A phenylalanine, displayed on a helix beside a second phenylalanine, an isoleucine and a leucine, is the most distinctive residue of this site on a response regulator receiver domain-containing protein from Bacteroidota. The binder is a nanobody of 113 residues. All structures here are predicted, and each change in binding is a computational model's assessment of them, not a measurement.

Target sequence: MKQKLHSILLIDDDDATNFINSFLLKQLDITEQITIKDNAAAALDFLQTGIQEMQIPDLIFLDINMPGMNGWEFLEQFQARFSTRKLHTVIVMLTTSANPDDAEKAATYPEIAAFKTKPLDKTKISEILRLHFPQLFREAV

Starting nanobody: QVQLQESGGGLVQPGGSLRLSCAASGTSISGHVMGWYRQAPGKERELVASILSDGDTPYAESVEGRFTISRDNVKNTLYLQMNSLKPEDTAMYYCRDLNTDSWGQGTQVTVSS

Predicted starting complex, target first:
Amino acid sequence: MKQKLHSILLIDDDDATNFINSFLLKQLDITEQITIKDNAAAALDFLQTGIQEMQIPDLIFLDINMPGMNGWEFLEQFQARFSTRKLHTVIVMLTTSANPDDAEKAATYPEIAAFKTKPLDKTKISEILRLHFPQLFREAV
Amino acid sequence: QVQLQESGGGLVQPGGSLRLSCAASGTSISGHVMGWYRQAPGKERELVASILSDGDTPYAESVEGRFTISRDNVKNTLYLQMNSLKPEDTAMYYCRDLNTDSWGQGTQVTVSS
Repeated sequence: MKQKLHSILLIDDDDATNFINSFLLKQLDITEQITIKDNAAAALDFLQTGIQEMQIPDLIFLDINMPGMNGWEFLEQFQARFSTRKLHTVIVMLTTSANPDDAEKAATYPEIAAFKTKPLDKTKISEILRLHFPQLFREAV
Repeated sequence: QVQLQESGGGLVQPGGSLRLSCAASGTSISGHVMGWYRQAPGKERELVASILSDGDTPYAESVEGRFTISRDNVKNTLYLQMNSLKPEDTAMYYCRDLNTDSWGQGTQVTVSS
């Protein structure tokens, strides 16, 4: 029996990406809850409510390229509103391989635990989980 | 330059079948995450089927059991076999390569009696 995360938040305006990532996460069976927000503002509101109710995601997958508020602007609002030192949420930023400057920019944000190219697969997700949530891979009684 | 070209759309009666093709050039689609979308008039584009890097094929509930996605790595072509077609399947169908973030131009499927 293996431990599970409480919740994972997917922030991406691309319905196909959200569908595929939900499918992968369900197959890995590593979280009790998956929440999808298709824009950054809705995700910030969800997090604001979650902090007030002590229901904070363990892991966020955040897309860079979203209309309106993009992933970088989300991170700035996240930092301004929610101070990362009070939250233990792991943020993984997702990008296409088309802009190498995004990797350099991501390195300037201490809130970003990892930077991965889309699409995700089970290998990429497992690498993130082994590094940031090693308890998921311990044998349970 | 990555290019995706759909074909195989057309007019078909309810209960009929069509096979869509998406020929890729400028990249190999082997091991890529690929998808078929559709967009009916006045509606948002929706994913109906995808094929993942490990070969798993998740489907939207509305088409599961009726549609089959597959690929031929030698021909570098993605397919959508559509069986038991219904009028609500009428839409423009698009192929997408999620690894390159590339879209095709679409092929029209019309299901009417």

Residues are numbered sequentially along each chain, not by an antibody scheme. That phenylalanine is the target's Phe23, which forms a hydrophobic patch with Ala16, Phe19, Ile20 and Leu24. The nanobody covers it with Ser50, Leu52, Asp56 and Pro58 of CDR2 and with framework residues Tyr37 and Leu47, while its Val33, Leu98 and Asn99 rest against the target's Pro119. Binder Asp54 and Asp56 form salt bridges with target Lys122, and binder Arg96 forms one with target Asp14. Mutations are always in the nanobody, and each variant is built on and compared with the working design, the best one so far.

The first variant, Asp56 to Thr with Asp101 to Thr, is a poorer predicted binder. Thr56 still lies against the target's Phe23, but this shorter, neutral side chain loses the hydrogen bond to Gln27 and the salt bridge to Lys122. The neighbouring bridge from binder Asp54 goes too. In CDR3, Thr101 makes firmer contact with target Thr96, which apparently does not repay the polar losses.

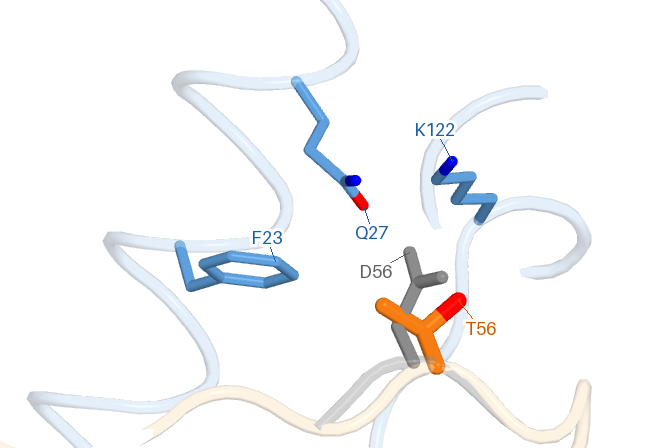
Asp56 to Thr beside target Phe23, Gln27 and Lys122, with the old side chain in gray, the new one in orange and target residues in blue. The close-ups each come from a single predicted structure, whose polar contacts are dashed; the text follows the consensus of the predictions, so the two can differ.

Ser50 to Gly and Leu52 to Met together give a much poorer predicted binder. Glycine has no side chain to meet the target's Ile20, although binder Val33 now reaches it. Methionine keeps the leucine's contacts with Ile20, Phe23 and Leu24. A gap at position 50 and greater flexibility at 52 could both contribute.

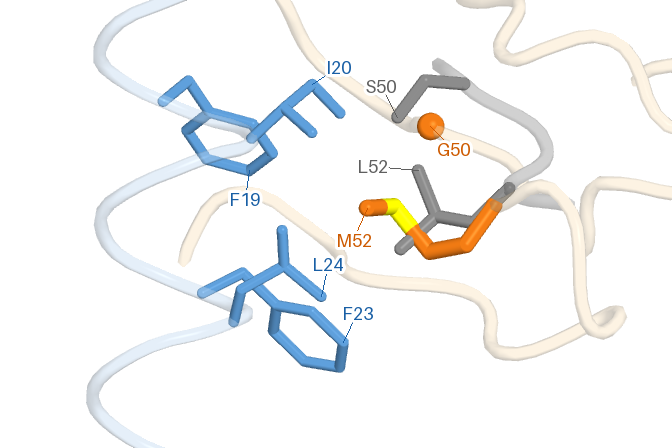
Leu52 to Met and Ser50 to Gly, with target Phe19, Ile20, Phe23 and Leu24.

With Leu52 to Lys and Tyr59 to Trp, the nanobody is a far poorer predicted binder, and the model cannot place it reliably on the target. Tyr59 only grazes the target's Phe19, whereas Leu52 sits among Ile20, Phe23 and Leu24. Putting a charge into that nonpolar setting is the likelier problem, though the tryptophan is not tested separately.

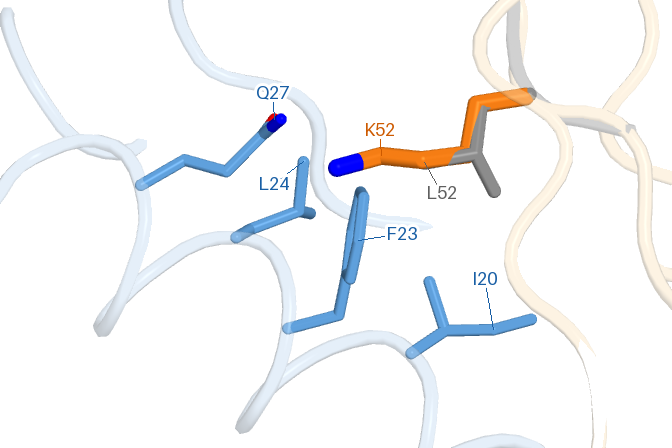
Leu52 to Lys, laid onto the earlier design's pose, near target Ile20, Phe23, Leu24 and Gln27.

Pairing Ser50 to Pro with Arg96 to Asn yields a much poorer predicted binder. Proline retains the contact with the target's Ile20, which binder Leu47 now shares, but it removes a backbone hydrogen-bond donor and may strain the strand leading into CDR2. Asparagine, short and uncharged, gives up the salt bridge to target Asp14.

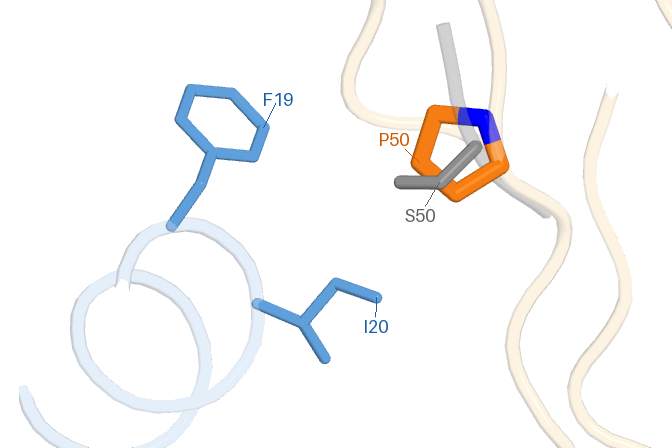
Ser50 to Pro beside target Phe19 and Ile20.

The variant carrying Asp54 to Tyr and Arg96 to His is a far poorer predicted binder, with an uncertain position on the target. The original residues pair with the target's Lys122 and Asp14, respectively, and neither replacement offers a dependable charge. Losing both pairings is a plausible cause, as is the bulk of the new rings.

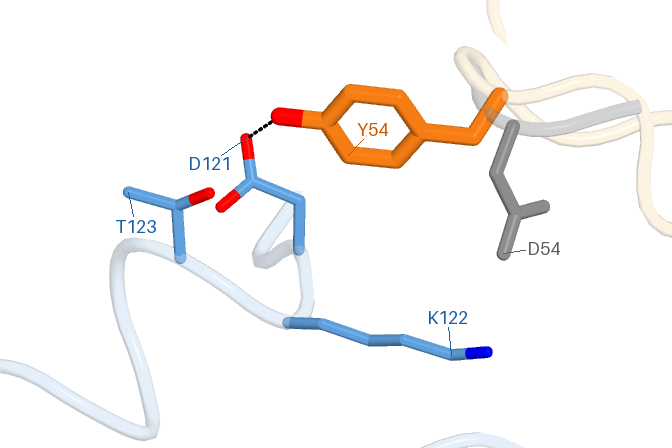
Asp54 to Tyr near target Asp121, Lys122 and Thr123.

Ser50 to Ile, combined with Arg96 to Lys, makes a better predicted binder. Isoleucine meets the target's Ile20 as serine does, but with a larger, wholly nonpolar side chain that probably suits the patch better. Lys96 stays positive yet finds no lasting partner, and binder Leu52 slips away from target Leu24. The salt bridge to Asp14 thus appears dispensable in this combination. Both mutations enter the working design.

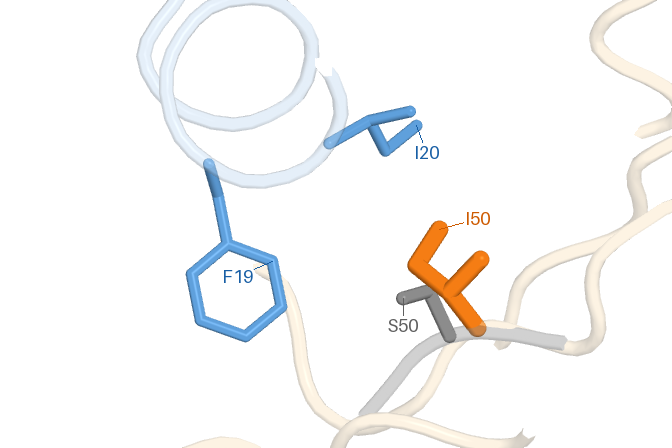
Ser50 to Ile beside target Phe19 and Ile20.

On this background, Leu52 to Met with Asn99 to Glu is a much poorer predicted binder. Methionine touches the target's Ile20 and Phe23 and recovers Leu24, while glutamate stays against Pro119. Binder Tyr37, however, leaves target Ala16. These modest shifts do not explain so large a decline, although a new charge beside the nonpolar proline may be costly.

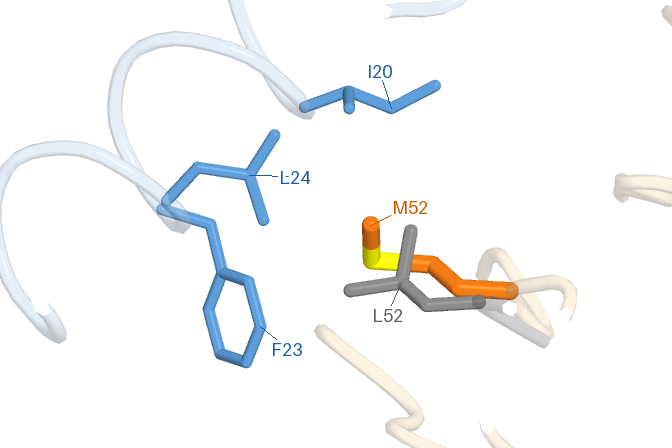
Leu52 to Met among target Ile20, Phe23 and Leu24.

A far poorer predicted binder results from Pro58 to Ser with Asp101 to Gly, and no trustworthy complex emerges. Asp101 has no stable target contact to lose in the working design, whereas Pro58 lies against both Phe19 and Phe23. Proline fits well on aromatic rings and stiffens the backbone, and serine probably provides neither benefit.

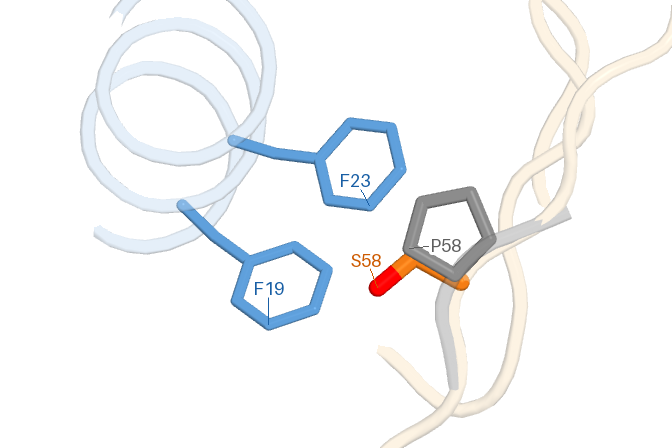
Pro58 to Ser, laid onto the earlier design's pose, with target Phe19 and Phe23.

Leu52 to Ile and Asp101 to Tyr produce a much poorer predicted binder. Isoleucine has the same atoms as leucine but branches closer to the backbone, and here it keeps the target's Phe23 while losing Ile20. Tyr101 gains a contact with target Thr96. Shape, as well as hydrophobicity, may therefore matter at position 52.

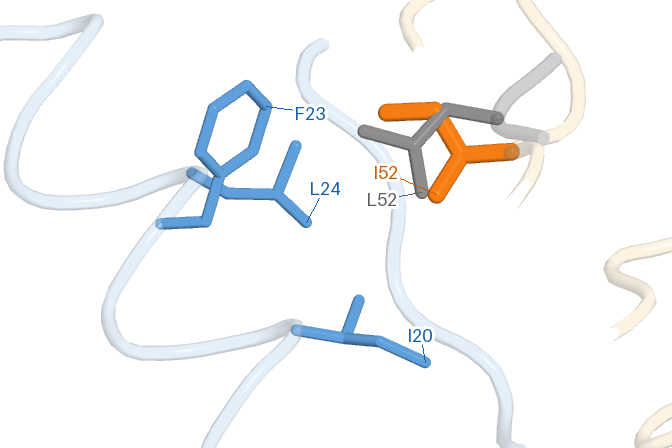
Leu52 to Ile near target Ile20, Phe23 and Leu24.

Changing Ile50 to Leu and Leu52 to Gly leaves a far poorer predicted binder that the model cannot dock with confidence. Both original side chains touch the target's Ile20, and Leu52 also covers Phe23. Glycine removes that cover entirely, which probably matters more than the rearranged branch at position 50, though their effects cannot be separated.

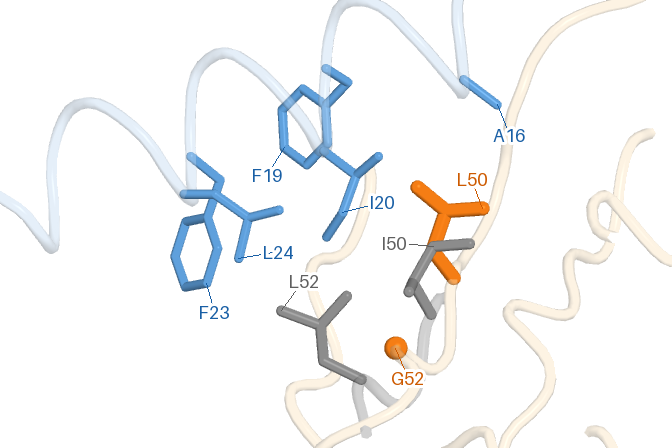
Ile50 to Leu and Leu52 to Gly, with target Ala16, Phe19, Ile20, Phe23 and Leu24.

When Leu52 to Ile is accompanied by Asp101 to Leu, the variant is a poorer predicted binder. Ile52 reaches the target's Phe23 and Leu24 but again misses Ile20, and Leu101 leans on target Thr96. The decline is smaller than in the Tyr101 variant, which is otherwise identical, so leucine seems the better tolerated of the two at position 101.

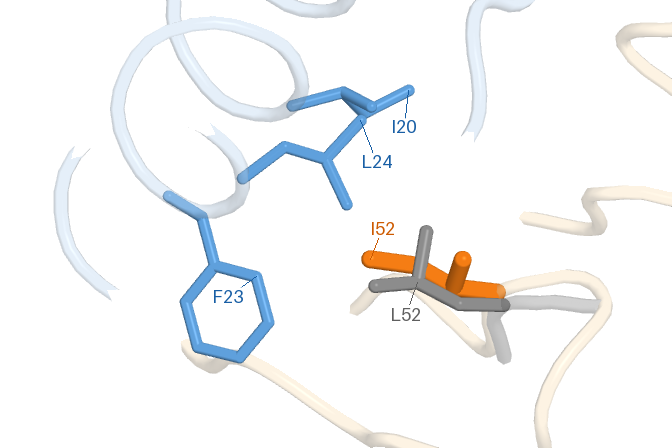
Leu52 to Ile, from the variant with Leu101, beside target Ile20, Phe23 and Leu24.

Asn99 to Gln with Asp101 to Leu is also a poorer predicted binder. The longer amide remains on the target's Pro119, and Leu101 again finds Thr96. Binder Tyr37 loses target Ala16, as it does in the Glu99 variant, suggesting that a longer residue at position 99 may nudge the nanobody out of its seat.

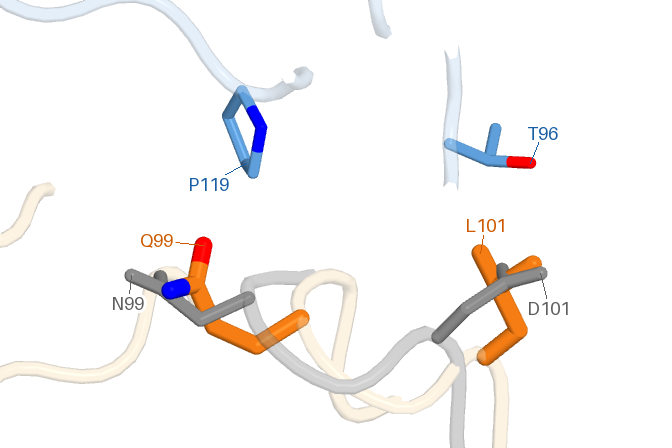
Asn99 to Gln and Asp101 to Leu, with target Thr96 and Pro119.

Combining Pro58 to Ser with Tyr59 to Asn gives a much poorer predicted binder. Ser58 still touches the target's Phe19 and Phe23, and Asn59 brushes Phe19 as lightly as the tyrosine does. The contacts alone do not account for the result, which may reflect a smaller nonpolar surface or a looser backbone.

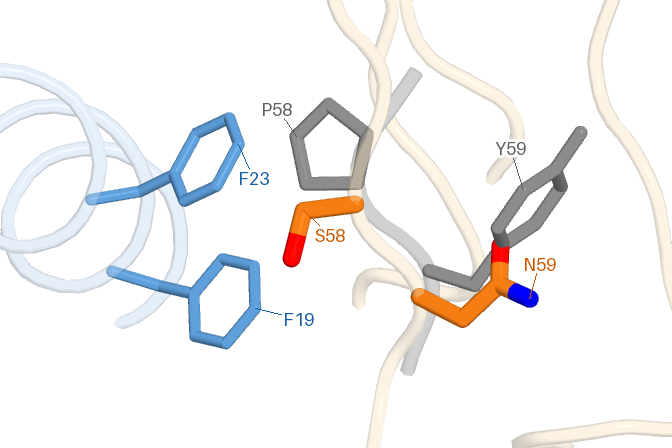
Pro58 to Ser and Tyr59 to Asn, with target Phe19 and Phe23.

For Pro58 to Gly with Asp101 to Asn, the outcome is a far poorer predicted binder. Glycine loses the target's Phe23 and keeps only a glancing contact with Phe19. Position 101 makes no persistent target contact before or after, so the missing proline ring is the more probable cause.

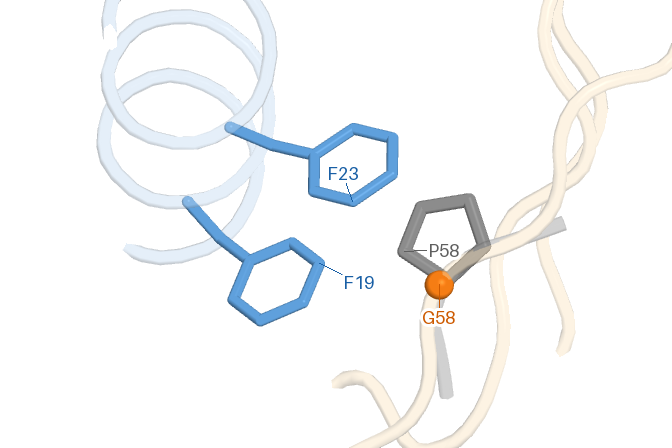
Pro58 to Gly beside target Phe19 and Phe23.

Asp54 to Ser and Tyr59 to Arg make the nanobody a much poorer predicted binder. Serine cannot sustain the salt bridge to the target's Lys122, and arginine, like tyrosine, only skims Phe19. The lost charge pair may be responsible, but Tyr59 could also help support the nanobody's own CDR2.

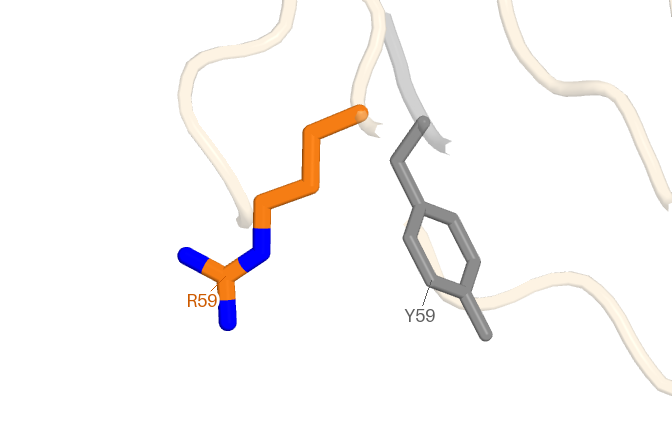
Tyr59 to Arg, with no target residue close enough to be drawn.

The variant with Ile50 to Leu and Pro58 to Ile is a far poorer predicted binder and has no reliable placement. The original residues cover the target's Ile20, Phe19 and Phe23 between them. Since both replacements are hydrophobic, nonpolar character alone seems insufficient, and side-chain shape or proline's backbone constraint may count as well.

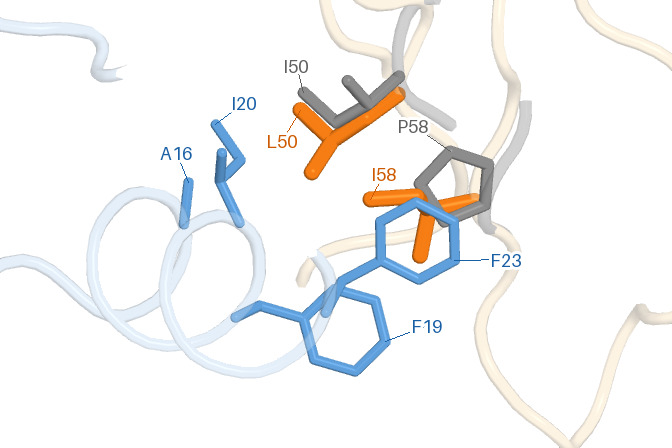
Pro58 to Ile and Ile50 to Leu, with target Ala16, Phe19, Ile20 and Phe23.

Introducing Leu52 to Arg and Ser53 to Ala gives a much poorer predicted binder, whose orientation on the target is unresolved. Ser53 makes only marginal contact with the target's Asp121. As with lysine, a long, charged side chain at position 52 is probably a poor partner for target Ile20 and Phe23.

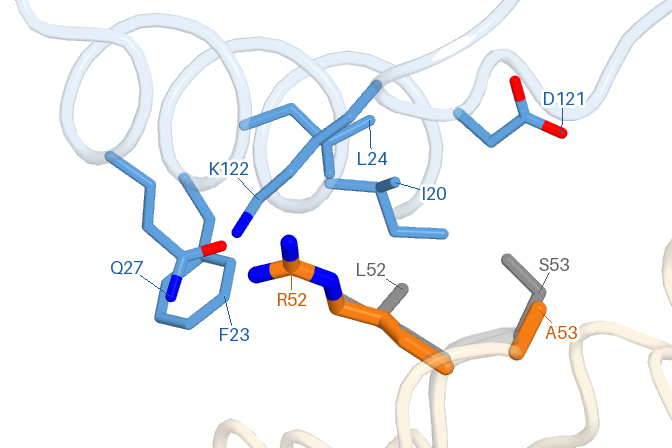
Leu52 to Arg and Ser53 to Ala, laid onto the earlier design's pose, with target Ile20, Phe23, Asp121 and Lys122 among the residues drawn.

Ile50 to Phe with Asp101 to Asn is a better predicted binder. Where isoleucine meets only the target's Ile20, the aromatic ring spans Ala16, Phe19 and Ile20. Binder Leu47 shifts from target Ala16 to Asp15, and Leu52 regains Leu24. Asn101 has no steady partner, so fuller coverage of the patch is the likely explanation, though removing a negative charge may also help. Both mutations are carried forward.

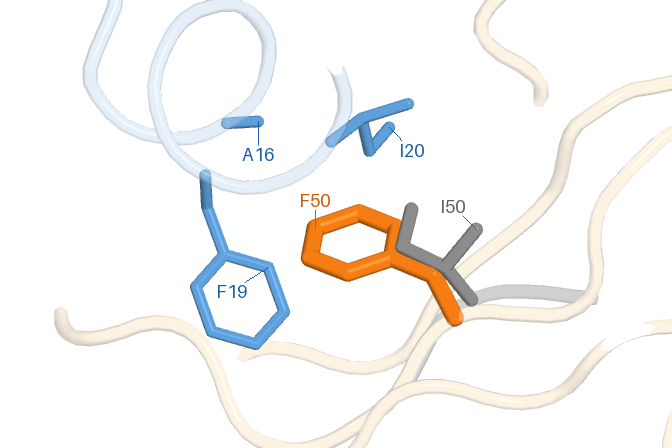
Ile50 to Phe beside target Ala16, Phe19 and Ile20.

This working design is the best of the series and a better predicted binder than the starting nanobody, with a confidently modelled interface. It differs from the start by Ser50 to Phe, Arg96 to Lys and Asp101 to Asn.

Final nanobody: QVQLQESGGGLVQPGGSLRLSCAASGTSISGHVMGWYRQAPGKERELVAFILSDGDTPYAESVEGRFTISRDNVKNTLYLQMNSLKPEDTAMYYCKDLNTNSWGQGTQVTVSS

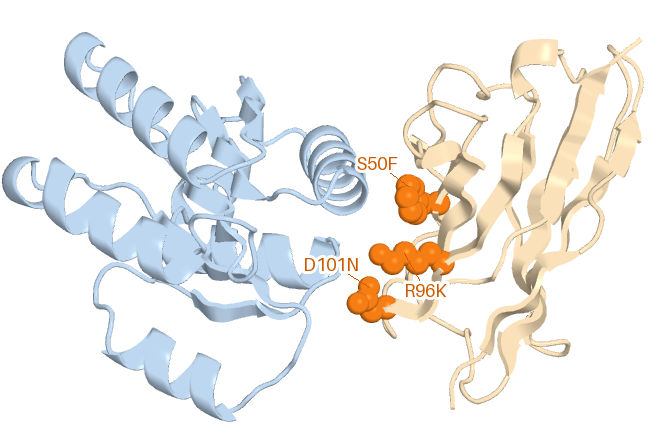
The whole final complex, with the target in pale blue, the binder in pale orange and the side chains that differ from the start as orange spheres.

Because the mutations come in pairs, preferences at single positions remain inferences. The predictions favor a CDR2 that fits the target's hydrophobic patch closely: phenylalanine at position 50 over Ala16, Phe19 and Ile20, leucine at 52 against Ile20, Phe23 and Leu24, and proline at 58 on the two phenylalanines. At the edge, they favor aspartate at 56 to engage target Gln27 and Lys122. Binder Tyr37 and Leu47 support the patch, while Val33 and Asn99 hold target Pro119. Asp54 and Tyr59 are best retained, although neither is among the final interface's main contacts.

The predictions argue against glycine at positions 50, 52 or 58, a positive charge at 52 and a longer side chain at 99. Even conservative hydrophobic swaps, such as leucine at 50 or isoleucine and methionine at 52, appear only in poorer predicted binders, as does contact with target Thr96 gained through position 101. In the model, this target rewards well-shaped nonpolar side chains on its helical patch, bordered by an acidic partner for Lys122.